Mutating a minibinder against a STAS/SEC14 domain-containing protein

The target was a STAS/SEC14 domain-containing protein from Microscilla marina.

Target sequence: MPPPVFGVFTGKNKHLISLQQPSNYSLLFHYLLITIMELYQNKFVKITYDQEARICIGNWTEETSTATADDFKEWNQRLVEKIEQYKPMGFLANTLNYKFIITPDLQEWSATNVFGRFAKAGVIRIALTVPEDFYSQVALEQFVDEYEGRRIKNRYFSDLGEAKTWLTSLH

Starting binder sequence: SRLERLEEKREKAKKLYEILYEEAQSSDGGDGSPRKVLQYLVFYPFYWFALEAAIYELAEEEEEEKKKKKKK

Here is the predicted structure of the unmutated complex.
């Protein structure tokens, strides 16, 4: 591990930092870490916020295969609280490892208690990363609502980078 | 009519999800073929989410237009 760089990272001596390239890389890496905030984590999900892009990101884990209905409600309640607090422009659901199968009753619960609140908080784009097999199935079925001018747009992706690019692009 | 069409799509999506859910439960003890059905059950609710968001927006527009007519 490289030693910490003292005094130089107060942000007051940027010219001295640029003269010593290895310390600049450590500063830049630290800056990048600071712009990504962890908002919540348990064994099922990590919720982060990219302040620069204004994107809230949910990363679900394979442990979701062991989750209960109460776990599902818990992580969605935490998620919607963070969406209301930070009012992101976009939400990225990384569900590549997501294994939880909701019951029809839980699906209705989430529609009532979660997704309408995304719209009210000002979310305008939602991207979902899904396994390639499922993506190939839904690409032709990506939601194209008859209601033109819809404020919230949703899309499926099989690649995380493409999802992030779409979330940050202008219309 | 746009709101009614979206509400009809919502009901169809609900019925489809219920059918898929019942199929997945009956095949959980089987071989690997139920995995695709299970993947659909994980990800299909996000199509329903998009419908709910659209319904919410149209309902808000209708309510605002009714208020405008009453302010006359």
């Amino acid at each position: 591990m490289p030693p910490p760089v003292f005094g130089v990272f107060t942000g007051k001596n940027k010219h001295l930092i640029s003269l010593q390239q290895p310390s600049n890389y450590s500063l830049l890496f630290h800056y990048l870490l600071i712009t990504i905030m962890e908002l919540y984590q348990n064994k099922f999900v990590k919720i982060t916020y990219d302040q620069e892009a204004r994107i809230c990101i949910g990363n679900w884990t394979e442990e979701t295969s062991t989750a209960t209905a109460d776990d599902f409600k818990e992580w969605n309640q935490r998620l919607v609280e963070k969406i209301e607090q930070y009012k992101p422009m976009g939400f990225l659901a990384n569900t590549l490892n997501y294994k939880f199968i909701i019951t029809p009753d839980l699906q209705e619960w989430s529609a009532t208690n979660v997704f309408g609140r995304f719209a009210k908080a000002g979310v305008i784009r939602i991207a979902l990363t899904v396994p390639e097999d499922f993506y190939s199935q839904v690409a032709l079925e990506q939601f194209v609502d008859e209601y033109e001018g819809r404020r919230i747009k949703n899309r499926y992706f099989s690649d995380l980078g493409e999802a992030k690019t779409w979330l940050t692009s202008l219309h | 009519s746009r709101l009614e069409r979206l509400e009809e799509k919502r009901e169809k999506a609900k019925k489809l999800y219920e059918i898929l859910y019942e199929e997945a439960q009956s095949s959980d003890g089987g071989d690997g073929s139920p995995r695709k059905v299970l993947q659909y059950l994980v990800f299909y609710p996000f199509y329903w989410f998009a419908l709910e968001a659209a319904i919410y927006e149209l309902a808000e527009e209708e309510e605002e237009e009714k208020k405008k007519k009453k302010k006359k």

All structures and binding effects described here were predicted by computer, and none was measured.

Candidate 1 carried the binder mutations R5Y, P45L and E57M. R5 had formed a salt bridge with target E146, P45 had rested on target I102, and E57 had hydrogen-bonded to the target backbone at R151 and I152. Predicted affinity was roughly maintained, so the starting design remained the parent, the best design so far. The new side chains could not be placed reliably, leaving it unclear whether each was harmless or their effects cancelled.

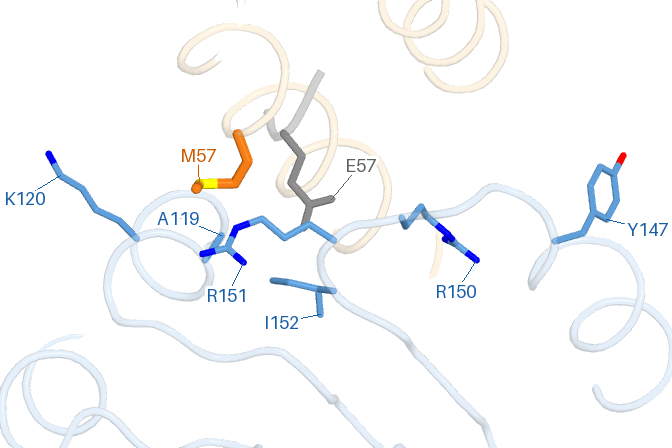
Binder mutation E57M, with the old side chain in gray, the new one in orange, and target residues including R150, R151 and I152 in blue. The close-ups each come from a single predicted structure, whose polar contacts are dashed; the text follows the consensus of the predictions, so the two can differ.

Candidate 2 combined L38T and F49K on the binder's second helix. L38 had grazed target I101, while F49 had packed against target F115, F118 and I126. Modelled binding went down, and the parent was kept. No dependable structure emerged, but a charged lysine would plausibly be costly to bury among those nonpolar groups.

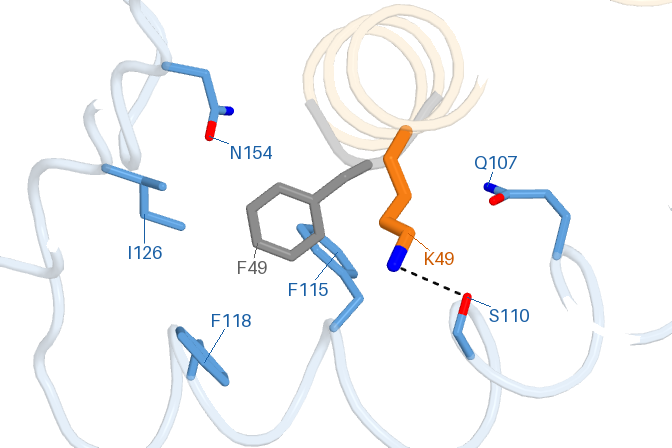
Binder mutation F49K, with target F115, F118 and I126.

Candidate 3 introduced F43V and A50V. Binder F43 had contacted target T95, V130, P131 and F134, and binder A50 had sat against target F143 and N154. The pair weakened predicted affinity and was dropped. The geometry was uncertain, though valine has less reach than phenylalanine and suits a helix less well than alanine, and either might have mattered in this parent.

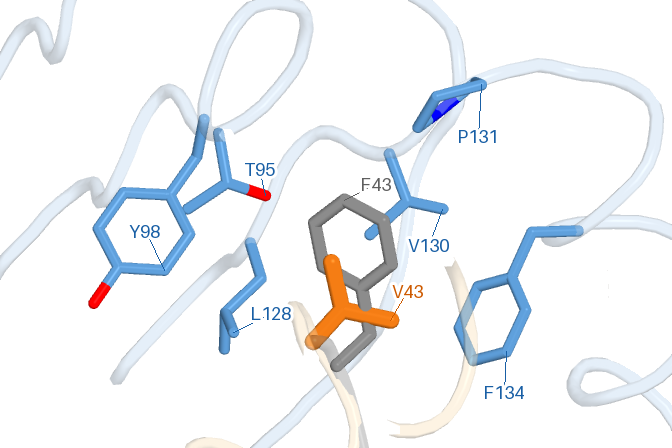
Binder mutation F43V, with target T95, V130, P131 and F134.

Candidate 4 changed the second helix by K36F and W48I. K36 had no steady partner on the target, and W48 had leaned on target Q107. What followed was a large enhancement of computed binding, and this became the parent. F36 now met target Q137, I48 kept the contact with Q107, and binder R35 and E57 gained salt bridges to target D133 and R151, respectively. Added packing or a better fit of the smaller isoleucine may have helped, but neither mutation was tried alone.

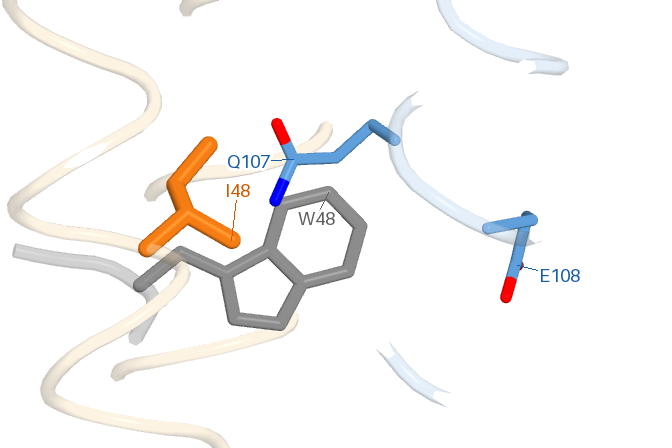
Binder mutation W48I, with target Q107 and E108.

Candidate 5 carried Y17F, Q39R and E61Y. Y17, on the binder's first helix, had packed against target I102 and hydrogen-bonded to its backbone. Q39 had hydrogen-bonded to target D133 and touched target F134, whereas E61 had no lasting contact. The variant showed a predicted gain in affinity and became the parent. F17 lay against target P104, and Y61 found no steady partner. R39 packed against target P131, D133 and F134, taking over the D133 salt bridge from binder R35. Arginine's length and charge may have suited this spot, despite the like charge of target K99 nearby.

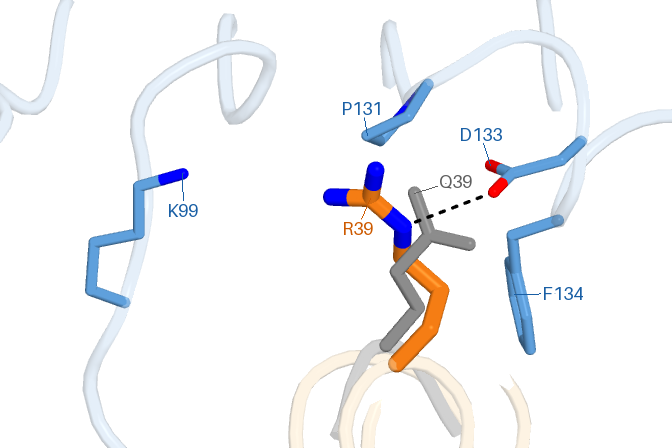
Binder mutation Q39R, with target K99, P131, D133 and F134.

Candidate 6 replaced two binder tyrosines through Y40A and Y47K. Y40 had only brushed target F134, while Y47 had packed against target E141 and Y156, with a backbone hydrogen bond to the latter. Computed binding was far weaker, and the parent stayed. A40 still brushed F134. K47 formed a salt bridge with E141 but lost Y156, and binder F43 lost target Y98. The charge pair probably could not make up for the missing aromatic packing, although Y40A may have contributed.

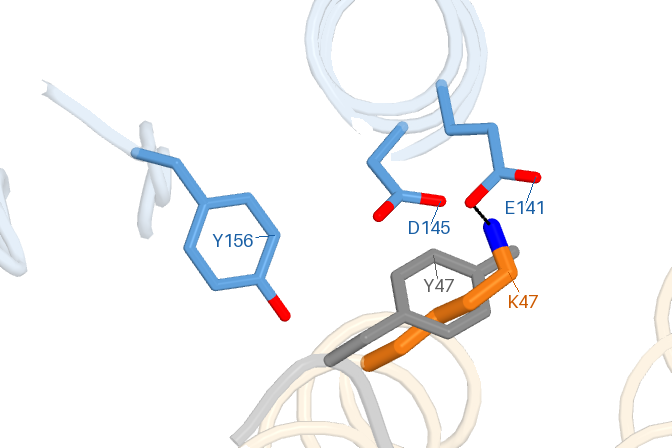
Binder mutation Y47K, with target E141, D145 and Y156.

Candidate 7 paired E18V with F49M. Binder E18 had rested on target P104, and F49 in this parent lay against target I102, Q107, S110 and F115. Predicted affinity increased, and both mutations were carried forward. V18 made only light contact with P104, while M49 kept all the old partners except S110. Binder F17 gained target I101, and binder I48 regained Q107. Flexible, nonpolar methionine may have let its neighbors settle, though the contacts did not clearly explain the gain.

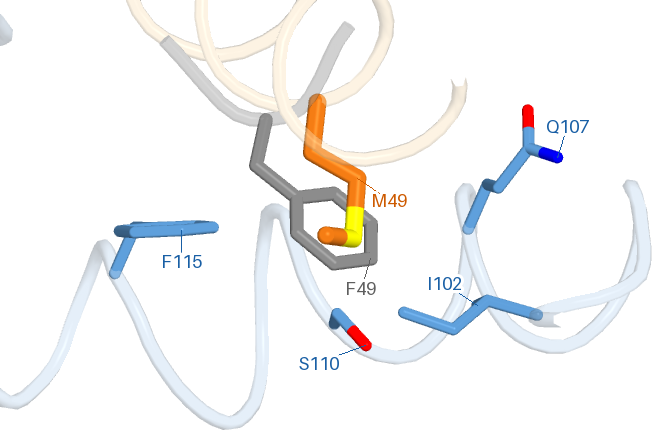
Binder mutation F49M, with target I102, Q107, S110 and F115.

Candidate 8 brought L38N, P45Y and Y56V to the second helix. L38 had lacked a steady contact, P45 had touched target I102 and Q107, and Y56 had touched target A111. Modelled binding went up, making this the parent, and the binder shifted on the target. Y45 kept proline's partners, reached target F72, S110 and F115, and hydrogen-bonded to target N76 and S110. N38 skimmed the target loop from Y98 to I101, and V56 met target A119. Removing proline may have steadied the helix, but leucine had brought no gain in candidate 1, hinting that tyrosine's ring and hydroxyl mattered. Neither candidate isolated this position.

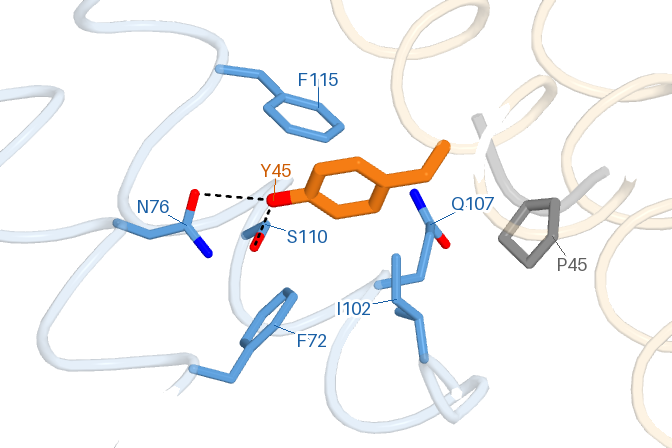
Binder mutation P45Y, with target F72, N76, I102, Q107, S110 and F115.

Candidate 9 carried R2I, K15E and A50V. Binder R2 had lightly touched target D145, E146 and Y147, K15 had no stable contact, and A50 had packed against target F143 and N154. The mutations left predicted affinity about as it was and were not kept. I2 and E15 had no steady partners, while V50 added target I126. There seemed to be room for valine in this parent, but no evident reward.

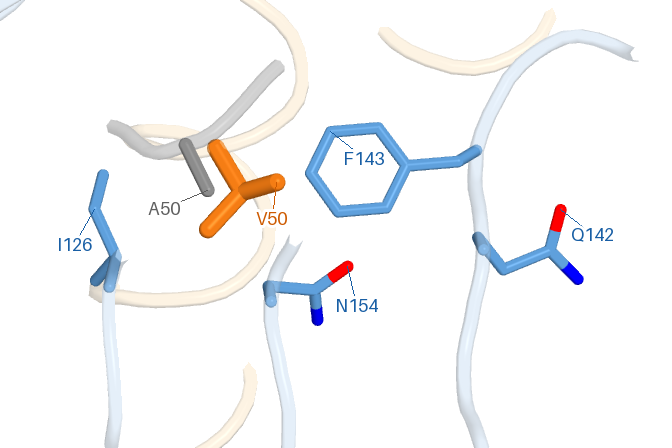
Binder mutation A50V, with target I126, F143 and N154.

Candidate 10 changed the binder by F17P, M49V and Y61F. F17 had contacted target I102, P104 and Q107. M49 had been nestled among target F91, F115, F118 and I126, and Y61 had lain on target Y147 and E148. The result was a large impairment of computed binding, so the parent stood. No trustworthy pose was obtained. Proline may have disrupted the first helix, and valine may have been too short to replace methionine.

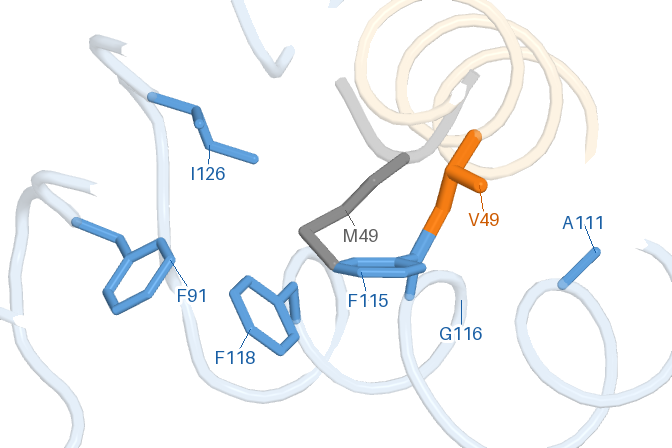
Binder mutation M49V, with target F91, F115, F118 and I126.

Candidate 11 combined R2I, F43V and L58Q. Binder R2 had grazed target D145 through Y147, F43 had packed against target F134, L140 and Y156, and L58 had met Y147 through packing and a backbone hydrogen bond. The variant showed essentially no change in predicted affinity and was set aside. I2 and Q58 both touched Y147, and V43 kept F134 and Y156 while trading L140 for target L128. A smaller nonpolar residue apparently sufficed here, so the loss in candidate 3 may have depended on its parent or on the pairing with A50V.

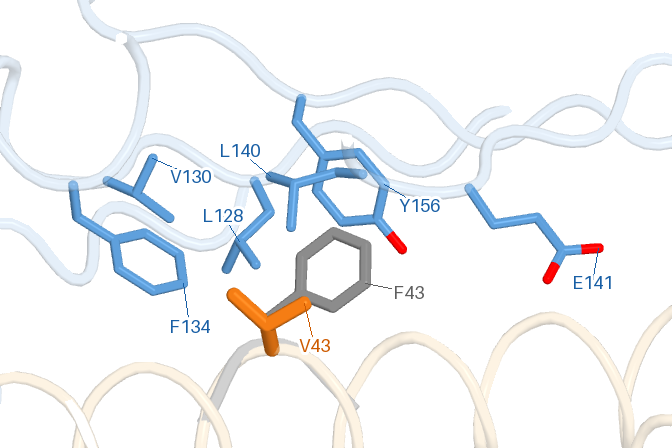
Binder mutation F43V, with target L128, F134, L140 and Y156.

Candidate 12 introduced F17Y, Y21H and M49V. Binder F17 had covered target I102, P104 and Q107, Y21 had covered target I101, T103 and P104, and M49 had reached target F91, F115, F118 and I126. Computed binding was far weaker, and the parent was retained. Y17 added a hydrogen bond to the I102 backbone, H21 lost I101, and V49 held only F115, which binder I48 and E52 no longer touched. Both candidates containing M49V thus fared very poorly, suggesting an underfilled hydrophobic pocket, although both also altered the first helix.

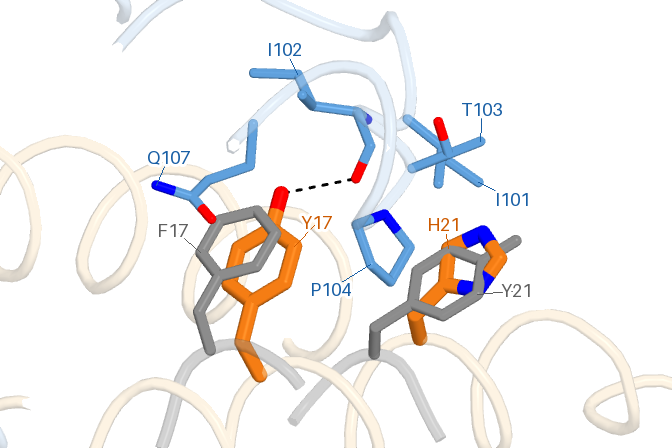
Binder mutations F17Y and Y21H, with target I101, I102, T103, P104 and Q107.

Candidate 13 carried F36Y and E57W. Binder F36 had packed against target D133, F134 and Q137, and E57 against target R150 and I152, with a salt bridge to R150. Predicted affinity held roughly steady, and the parent was unchanged. Y36 only brushed F134 and Q137, while W57 preserved the packing without the salt bridge. As in candidate 1, a negative charge at binder position 57 appeared dispensable.

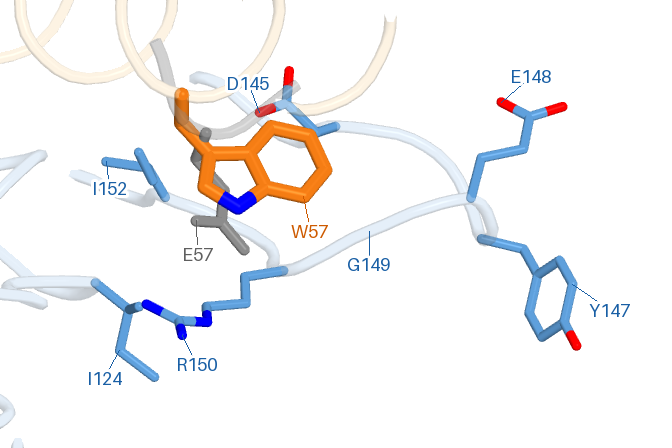
Binder mutation E57W, with target Y147, R150 and I152.

Candidate 14 paired L41H with L51M. Binder L41 had lightly contacted target I101 and I102, and L51 had rested on target F143. Modelled binding fell, and the pair was discarded. H41 packed against I102 and hydrogen-bonded to its backbone, but M51 left F143 and merely grazed target R150. Binder Y47 also lost F143, binder F17 lost target P104, and binder Y45 lost its hydrogen bond to target N76. These scattered losses probably outweighed the new contacts.

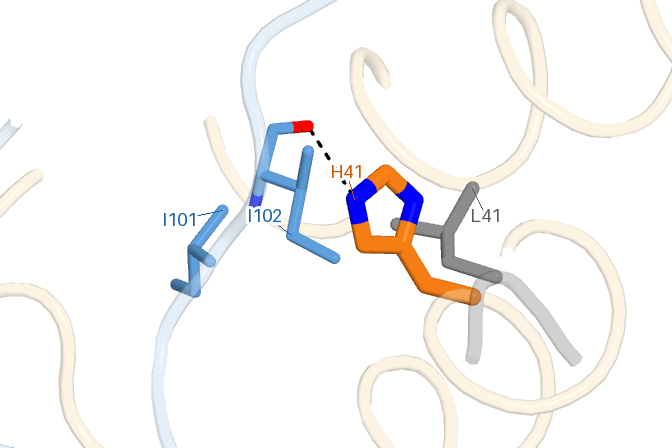
Binder mutation L41H, with target I101 and I102.

Candidate 15 restored two starting residues through F36K and Y61E. Binder F36 had touched target D133, F134 and Q137, and Y61 had touched target Y147 and E148. The mutations left predicted affinity about the same, and the parent remained. K36 scarcely reached Q137, while binder E61 and K9 formed salt bridges with target R151 and E148, respectively. Those may have offset the lost packing, or the two rings may have contributed little.

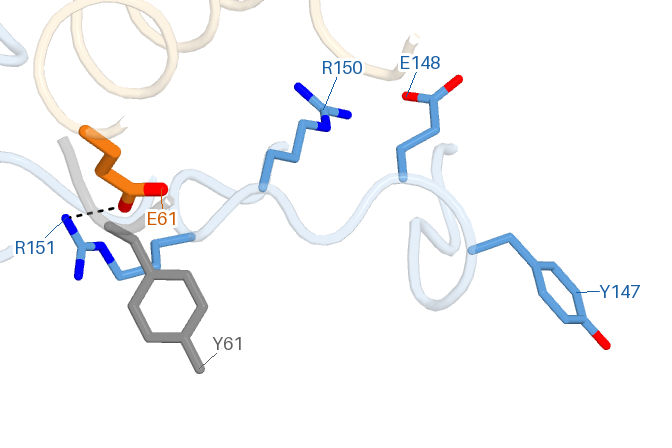
Binder mutation Y61E, with target Y147, E148, R150 and R151.

The best design overall was candidate 8, which had a confidently modelled interface and was predicted to bind far better than the start. It carried Y17F, E18V, K36F, L38N, Q39R, P45Y, W48I, F49M, Y56V and E61Y.

Final binder sequence: SRLERLEEKREKAKKLFVILYEEAQSSDGGDGSPRFVNRYLVFYYFYIMALEAAIVELAEYEEEEKKKKKKK

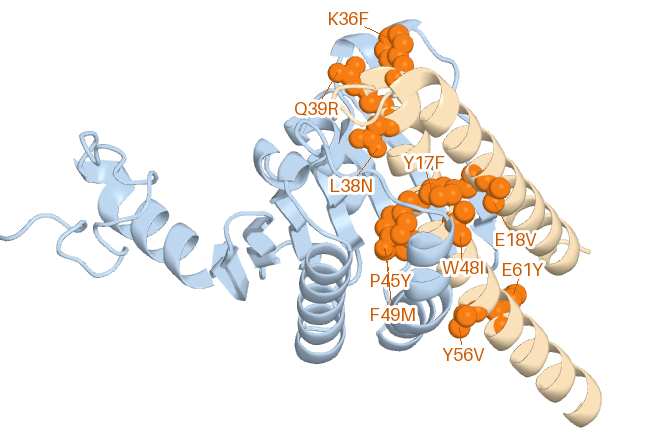
The whole final complex, with the target in pale blue, the binder in pale orange, and side chains that differ from the start as orange spheres.

For this target, the predictions favored a largely nonpolar face along the binder's second helix, although mutations always came in groups and the preferences at single positions were inferred. At its center, they favored tyrosine at 45, packing near target F72 and F115 while hydrogen-bonding to target N76 and S110, and a long hydrophobic side chain at 49, reaching target F91, F115, F118 and I126. Binder F46, never mutated, lay against target W60, A93 and L128. An aromatic residue at 47 and leucine at 51 suited the surface around target F143, and arginine at 39 suited target P131 and F134. On the first helix, phenylalanine at 17 and tyrosine at 21 covered the target stretch from I101 to P104.

Binder positions 2, 36, 57, 58 and 61 tolerated varied chemistry, and 43 and 50 each accepted valine in the best design. The predictions disfavored candidates with lysine at 47 or 49, valine at 49, or proline at 17, and those that gained a hydrogen bond or salt bridge at the expense of central nonpolar packing.